The target is a bacterial mRNA interferase toxin of the RelE/StbE family, from a type II toxin-antitoxin system, and the sequence may cover only one domain of it. The binder is a nanobody, numbered sequentially along its chain and not by an antibody scheme.

Target sequence: MIIHVHRRFKKRYVKLSPFLREKIDRVIMLFEQTPFAPSLCNHALVGALKDKRAISVTSDIRIIYEMEGEHAVVLFLDVGRHGQVYK

Starting nanobody: QVQLVESGGGLVQAGGSLRLSCAASGRTSNIGIMGWFRQAQGKEREFVATIIPIGGSTYYTNSVKGRFTISRDDATNTVYLQMNSLKPEDTAIYYCAALELVMPDDDDNNKIKIYWGQGTQVTVSS

Predicted complex (target, then binder):
């Protein structure tokens, strides 16, 4: 799996607390090996985010991503609170 | 660019202890978090413990809290996992992992880099 990051993901990531960045880093490490691990709650999105997927970092924090080739290449599009990333 | 070498695995009786080591070498200056994952036969790889080199913040999965301790030796770039009160369900291959930091001002770094060791077997007999 190759993981790229969108500028929006980087911009929001650096504004999060050190505690949340640590949790995001752990989620990324798990995702790279096991993208459908139950704790990630990985699911397809609908509507305006059609063809995107989400994984959970906390009960409120999500990573939004897209993929090619059944996770061969992944682009992390955004990270943040549920209400911020689904807009 | 970064190599991780695990050691310290083996066979131990339930209630026993083991100490795992993970030596990091190469270009380690950008490593932001290191940790341990494990994979039991027929199961998905799961998170065990992590440590942030700067500040030494640690975090554990619930099933190992109070039994496992992660630590780091800054002088040797080595991360340790002290495993006490081992149970048969702790039997797995233990992998060391490191994540290269996503730097705030590094617009040329659009790729996350995760480094994995080859794993060390831990077997806990009943």

The site spanned the target's N-terminal strand and the helices after it. At the start, the nanobody's CDR3 lay against the target's I3, V5 and K10 and reached I28 and M29, while CDR1, CDR2 and the framework covered the helical face from E22 to Q33. All structures and outcomes here were predicted by a model, not measured in experiments. Each mutant was compared with the baseline, meaning the best design up to that point.

## Mutant 1: positions 50 and 59

The substitutions were T to W at position 50 and Y to Q at position 59, both in CDR2, where the original residues rested against the target's R26. The mutant ranked worse and was dropped. W50 spread over the target's E22, D25 and R26, but Q59 only grazed R26, and the binder's I114 lost the target's M29. Either the bulky indole or the missing tyrosine ring could have been responsible.

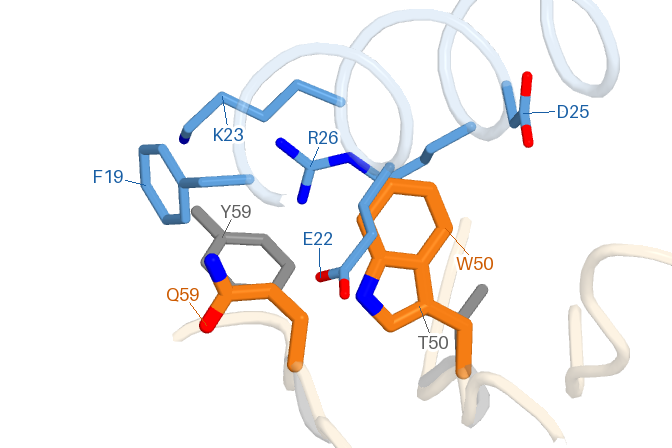
T to W at position 50 and Y to Q at position 59, with old side chains gray, new ones orange and target residues, including E22, D25 and R26, blue. Here and below, any dashes link polar atoms that lie close in one sampled model; the text counts only contacts that most of the models share.

## Mutant 2: position 103

In CDR3, M to F at position 103 replaced a methionine that only brushed the target's K10. This ranked far better and became the baseline. F103 packed against the target's V5, F9, K10 and Y13, and the binder's D107 gained a salt bridge to K10. The rigid ring probably filled a largely hydrophobic patch, outweighing the loss of backbone hydrogen bonds from the binder's N110 and I112 to the target's strand.

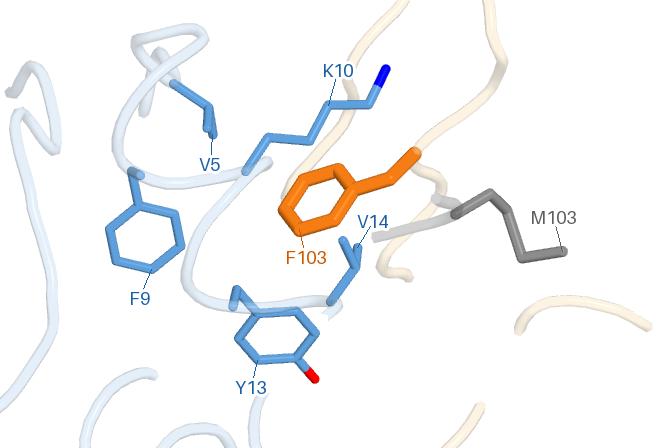
M to F at position 103, with the target's V5, F9, K10 and Y13.

## Mutant 3: positions 50 and 114

T to R at position 50 was paired with I to T at position 114. T50 had hydrogen-bonded to the target's R26, and I114, in CDR3, had leaned on its E32. The pair came out behind in the prediction and was not kept. R50 formed a salt bridge with E22 and T114 hydrogen-bonded to E32, but the binder's F37, I52 and F103 each lost some packing. The polar gains apparently did not cover that cost.

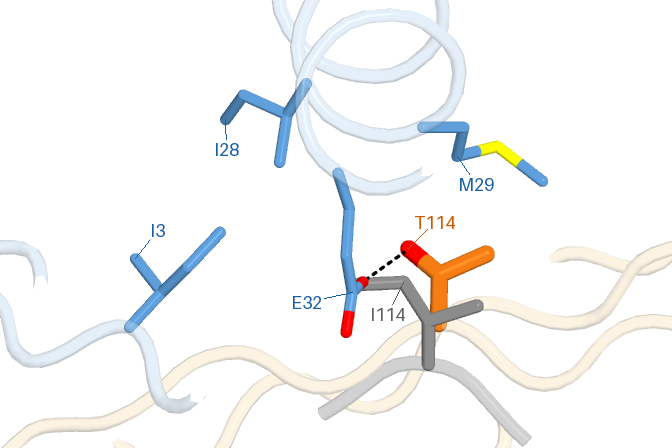
I to T at position 114, with the target's I28, M29 and E32.

## Mutant 4: positions 98 and 110

This mutant carried A to D at position 98 and N to D at position 110, both in CDR3. A98 had scarcely reached the target's M29, while N110 packed against and hydrogen-bonded to its K10. It ranked far worse and was discarded. The model could not place the binder with confidence, so no new contacts could be read. A charge buried near M29 was one possible cause.

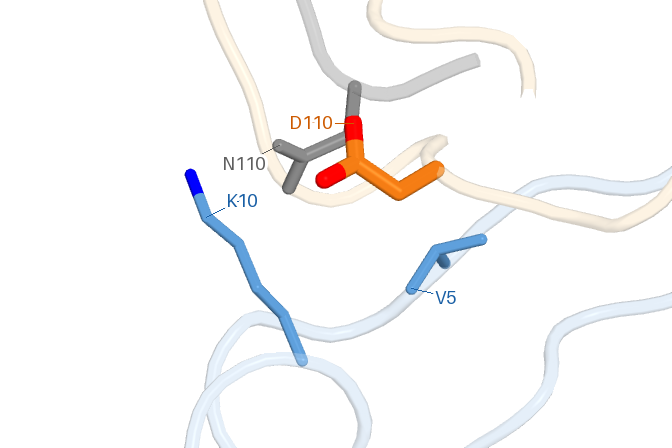
N to D at position 110, laid onto the baseline's pose, with the target's V5 and K10.

## Mutant 5: positions 112 and 114

Next came I to E at position 112 and I to N at position 114. I112 had nestled among the target's I3, V5, I28 and F76, and I114 touched its E32. The combination was predicted to be strongly deleterious, and the baseline stood. No reliable binding arrangement emerged. A carboxylate in that hydrophobic cluster would be costly to strip of water, which made position 112 the likelier culprit, though it was not tested alone.

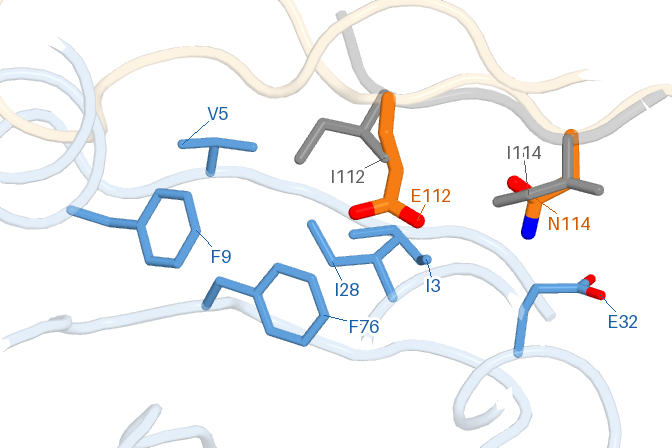
I to E at position 112 and I to N at position 114, laid onto the baseline's pose, with the target's I3, V5, I28, E32 and F76.

## Mutant 6: position 103

F to S at position 103 exchanged the ring lying against the target's V5, F9, K10 and Y13 for a small polar group. The mutant ranked worse, so phenylalanine stayed. S103 made only a backbone hydrogen bond to K10, while the binder's L101 lost Y13 and its D107 lost the K10 salt bridge. Serine was presumably too small to fill the patch.

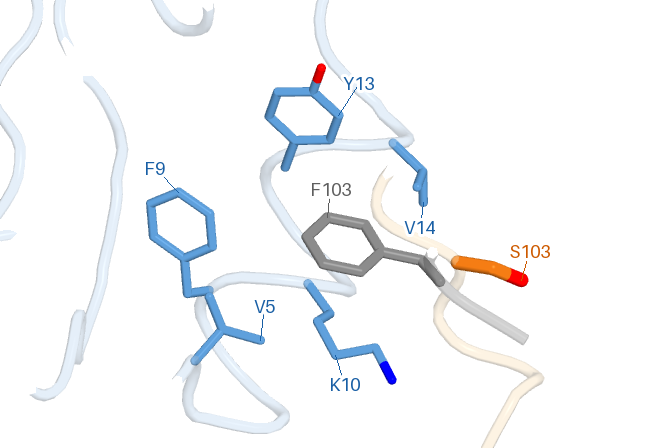
F to S at position 103, with the target's V5, F9, K10 and Y13.

## Mutant 7: positions 105 and 110

Here CDR3 received D to E at position 105 and N to E at position 110. D105 had been at the fringe of the target's K10, to which N110 was hydrogen-bonded. The mutant came out far behind in the prediction and was set aside. E105 made no lasting contact, while E110 formed a salt bridge with K10 and paired its backbone with the target's V5. The binder's F103 lost the target's F9, but the contacts did not explain so large a drop.

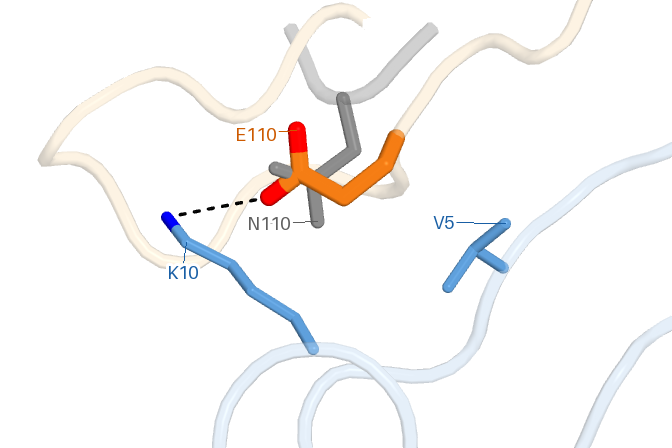
N to E at position 110, with the target's V5 and K10.

## Mutant 8: position 103

With F to I at position 103, a branched aliphatic side chain took the place of the ring contacting the target's V5, F9, K10 and Y13. The substitution was predicted to be deleterious and was not adopted. I103 hardly reached K10, and the binder's D107 again lost its salt bridge. Since methionine and serine also trailed phenylalanine, the patch seemed to need the ring's size and shape, beyond hydrophobicity alone.

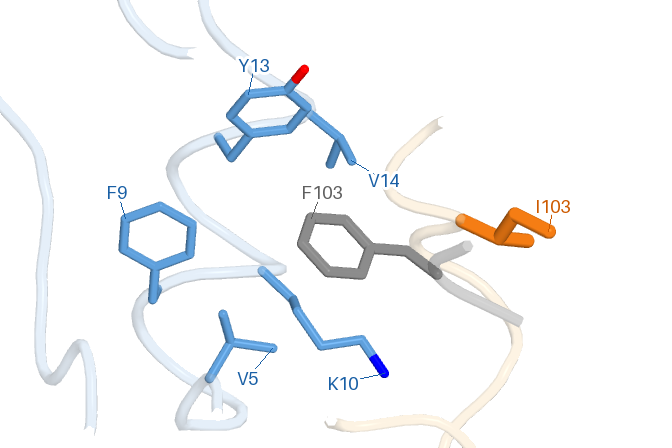
F to I at position 103, with the target's V5, F9, K10 and Y13.

## Mutant 9: positions 109 and 111

N to D at position 109 and K to I at position 111 altered CDR3 residues that had no consistent contact with the target. Together they were predicted to be beneficial, and both entered the baseline. D109 hydrogen-bonded to the target's H4, and I111 packed against it. The binder's N110 left the target's K10 and regained its backbone pairing with V5. Isoleucine favors extended backbones and may have helped the loop lie along the strand, but the two contributions could not be separated.

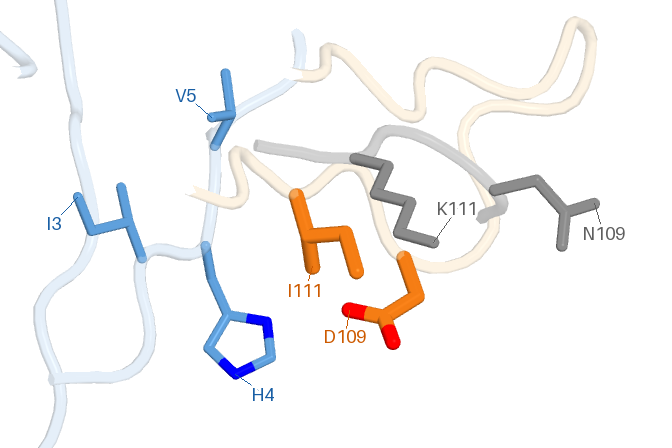
N to D at position 109 and K to I at position 111, with the target's I3, H4 and V5.

## Mutant 10: positions 97 and 111

A to F at position 97, at the base of CDR3, was combined with I to R at position 111. A97 had made only glancing contact with the target's M29, and I111 lay on its H4. The baseline was retained, as this mutant ranked worse. F97 packed against M29 and R111 still touched H4, so the contacts offered no clear explanation. Crowding at 97 or a renewed positive charge at 111 may have contributed.

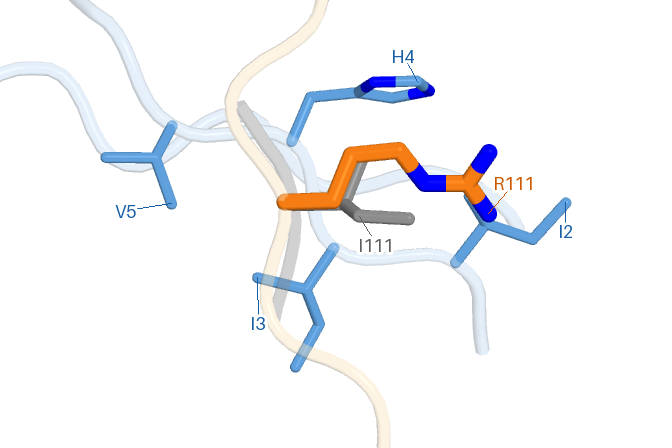
I to R at position 111, with the target's I3, H4 and V5.

## Mutant 11: positions 52 and 58

The CDR2 substitutions were I to V at position 52 and T to Y at position 58. I52 had touched the target's E22, whereas T58 had no regular partner. The pair was predicted to be neutral and was not carried forward. V52 still reached E22 and Y58 stayed out of contact, which fitted an essentially unchanged interface.

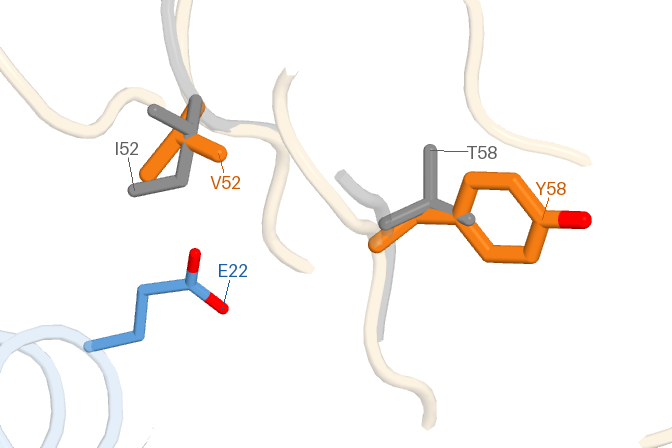
I to V at position 52 and T to Y at position 58, with the target's E22.

## Mutant 12: positions 33 and 114

I to L at position 33, in CDR1, came with I to V at position 114. I33 had packed against the target's D25 and M29, and I114 against its M29 and E32. The mutant came out ahead in the prediction and became the baseline. L33 added the target's E22 and R26, while V114 kept the same partners. The binder's T50 and Y59 left R26, its F37 picked that residue up, and T50 hydrogen-bonded to E22. A closer fit along the helix was a plausible reason, though neither substitution could be credited alone.

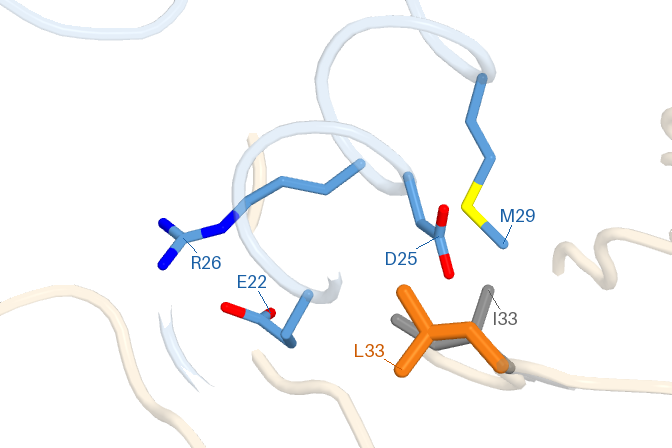
I to L at position 33, with the target's E22, D25, R26 and M29.

## Mutant 13: position 97

A to P at position 97 changed a residue that by now packed against the target's M29. The ranking was about level, and alanine was kept. P97 preserved that contact, although the binder's E44 lost its packing on the target's S39. A compact nonpolar residue seemed sufficient here.

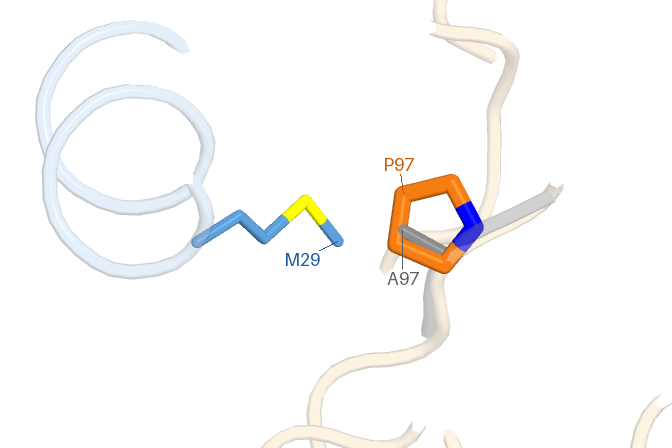
A to P at position 97, with the target's M29.

## Mutant 14: position 33

The leucine spanning the target's E22, D25, R26 and M29 gave way in L to T at position 33. The prediction showed little change, and L33 remained in the baseline. T33 packed against D25 and M29 and hydrogen-bonded to D25, while the binder's T50 gained packing on E22. These gains may have offset the narrower footprint, suggesting that leucine's extra reach was not essential.

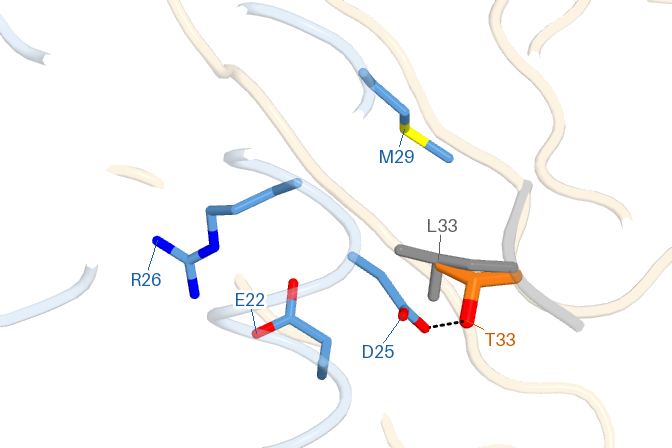
L to T at position 33, with the target's E22, D25, R26 and M29.

## Mutant 15: positions 97 and 99

This mutant had A to V at position 97 and L to G at position 99. A97 had touched the target's M29, and L99 had covered its D25, I28 and M29. It ranked far worse and was dropped. V97 held on to M29, but G99 scarcely met it, and the binder's L33, E44 and Y59 also lost contacts. Removing leucine probably left a cavity and loosened CDR3, although a share for valine could not be excluded.

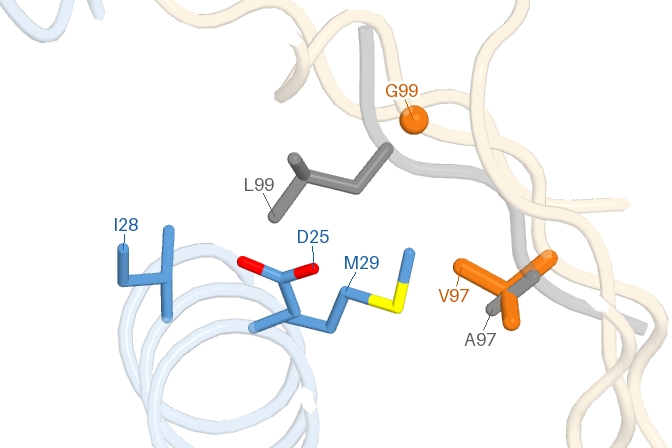
A to V at position 97 and L to G at position 99, with the target's D25, I28 and M29.

## Mutant 16: positions 103 and 107

F to M at position 103 was joined by D to E at position 107. F103 had packed against the target's V5, K10 and Y13, while D107 touched its R7 and formed a salt bridge with K10. The two came out behind in the prediction, and neither was kept. M103 contacted only K10, and E107 lost the salt bridge. Because that bridge had appeared with F103 and vanished whenever it was replaced, the longer acid was not necessarily at fault.

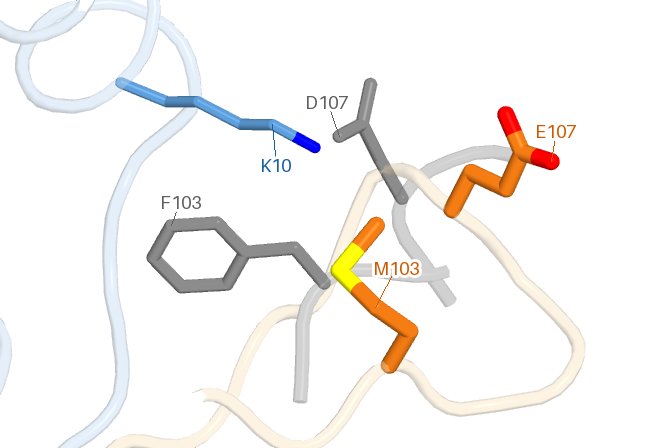
F to M at position 103 and D to E at position 107, with the baseline binder laid onto the new pose and the target's K10 drawn.

## Mutant 17: positions 101 and 104

L to F at position 101 and P to F at position 104 flanked the binder's F103 with more rings. L101 had rested on the target's Y13, and P104 had made a backbone hydrogen bond to its K10. The substitutions were predicted to be deleterious and were left out. F101 kept Y13, and F104 kept the hydrogen bond while packing against K10 and Y13, but F103 lost V5, K10 and Y13. The added rings may have displaced it, or the loop may have needed proline's rigidity.

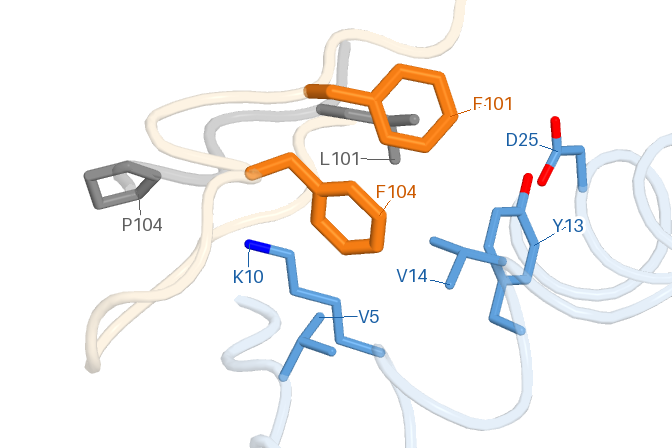
L to F at position 101 and P to F at position 104, with the baseline binder laid onto the new pose and the target's V5, K10 and Y13 drawn.

## Mutant 18: position 59

Y to R at position 59 replaced a tyrosine lying against the target's F19 and E22. It ranked about the same, so the baseline did not change. R59 touched E22 without forming a salt bridge and no longer reached F19, while the binder's T50 regained the target's R26. The tyrosine's contact with F19 thus appeared dispensable.

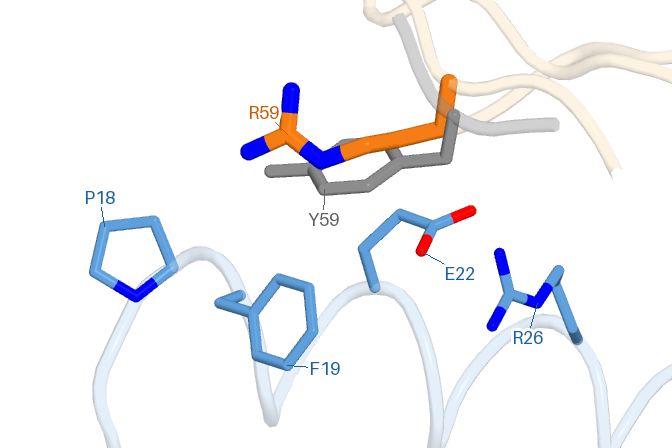
Y to R at position 59, with the target's F19, E22 and R26.

## The final design

The best design was mutant 12, which ranked far better than the start and had a confidently predicted interface. It carried I to L at position 33, M to F at position 103, N to D at position 109, K to I at position 111 and I to V at position 114.

Final nanobody: QVQLVESGGGLVQAGGSLRLSCAASGRTSNIGLMGWFRQAQGKEREFVATIIPIGGSTYYTNSVKGRFTISRDDATNTVYLQMNSLKPEDTAIYYCAALELVFPDDDDDNIIKVYWGQGTQVTVSS

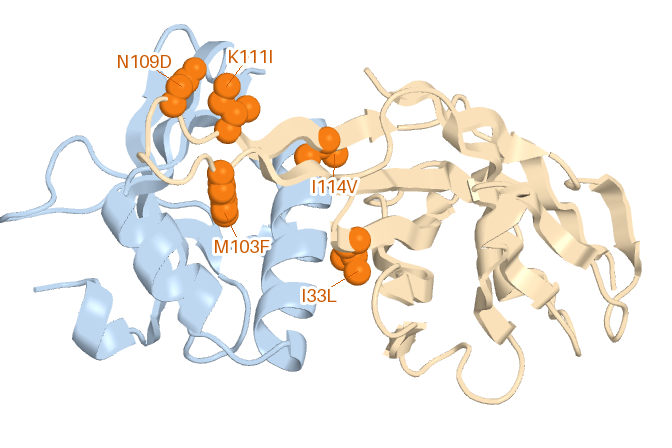
The whole final complex, with the target pale blue, the binder pale orange and side chains that differ from the start as orange spheres.

The predictions favored a binder anchored by nonpolar CDR3 side chains. The clearest preference was for phenylalanine at 103, against the target's V5, K10 and Y13, where methionine, isoleucine and serine all fell short. Paired substitutions also pointed to keeping I112 in the target's I3, V5, I28 and F76 cluster, and L99 over its I28 and M29. Along the strand, D109 and I111 were favored together at the target's H4, with N110 pairing its backbone to V5 and D107 bridging to K10 nearby.

The helical face allowed more freedom: leucine or threonine at binder position 33, tyrosine or arginine at 59, and alanine or proline at 97. Position 114 did best in designs that kept it aliphatic. The predictions argued against charging or hollowing out the hydrophobic anchors and against extra rings beside F103. Mutants with an acid at 110 or a large residue at 50 also fared poorly, though always alongside a second substitution, and a new salt bridge did not by itself make a design rank better.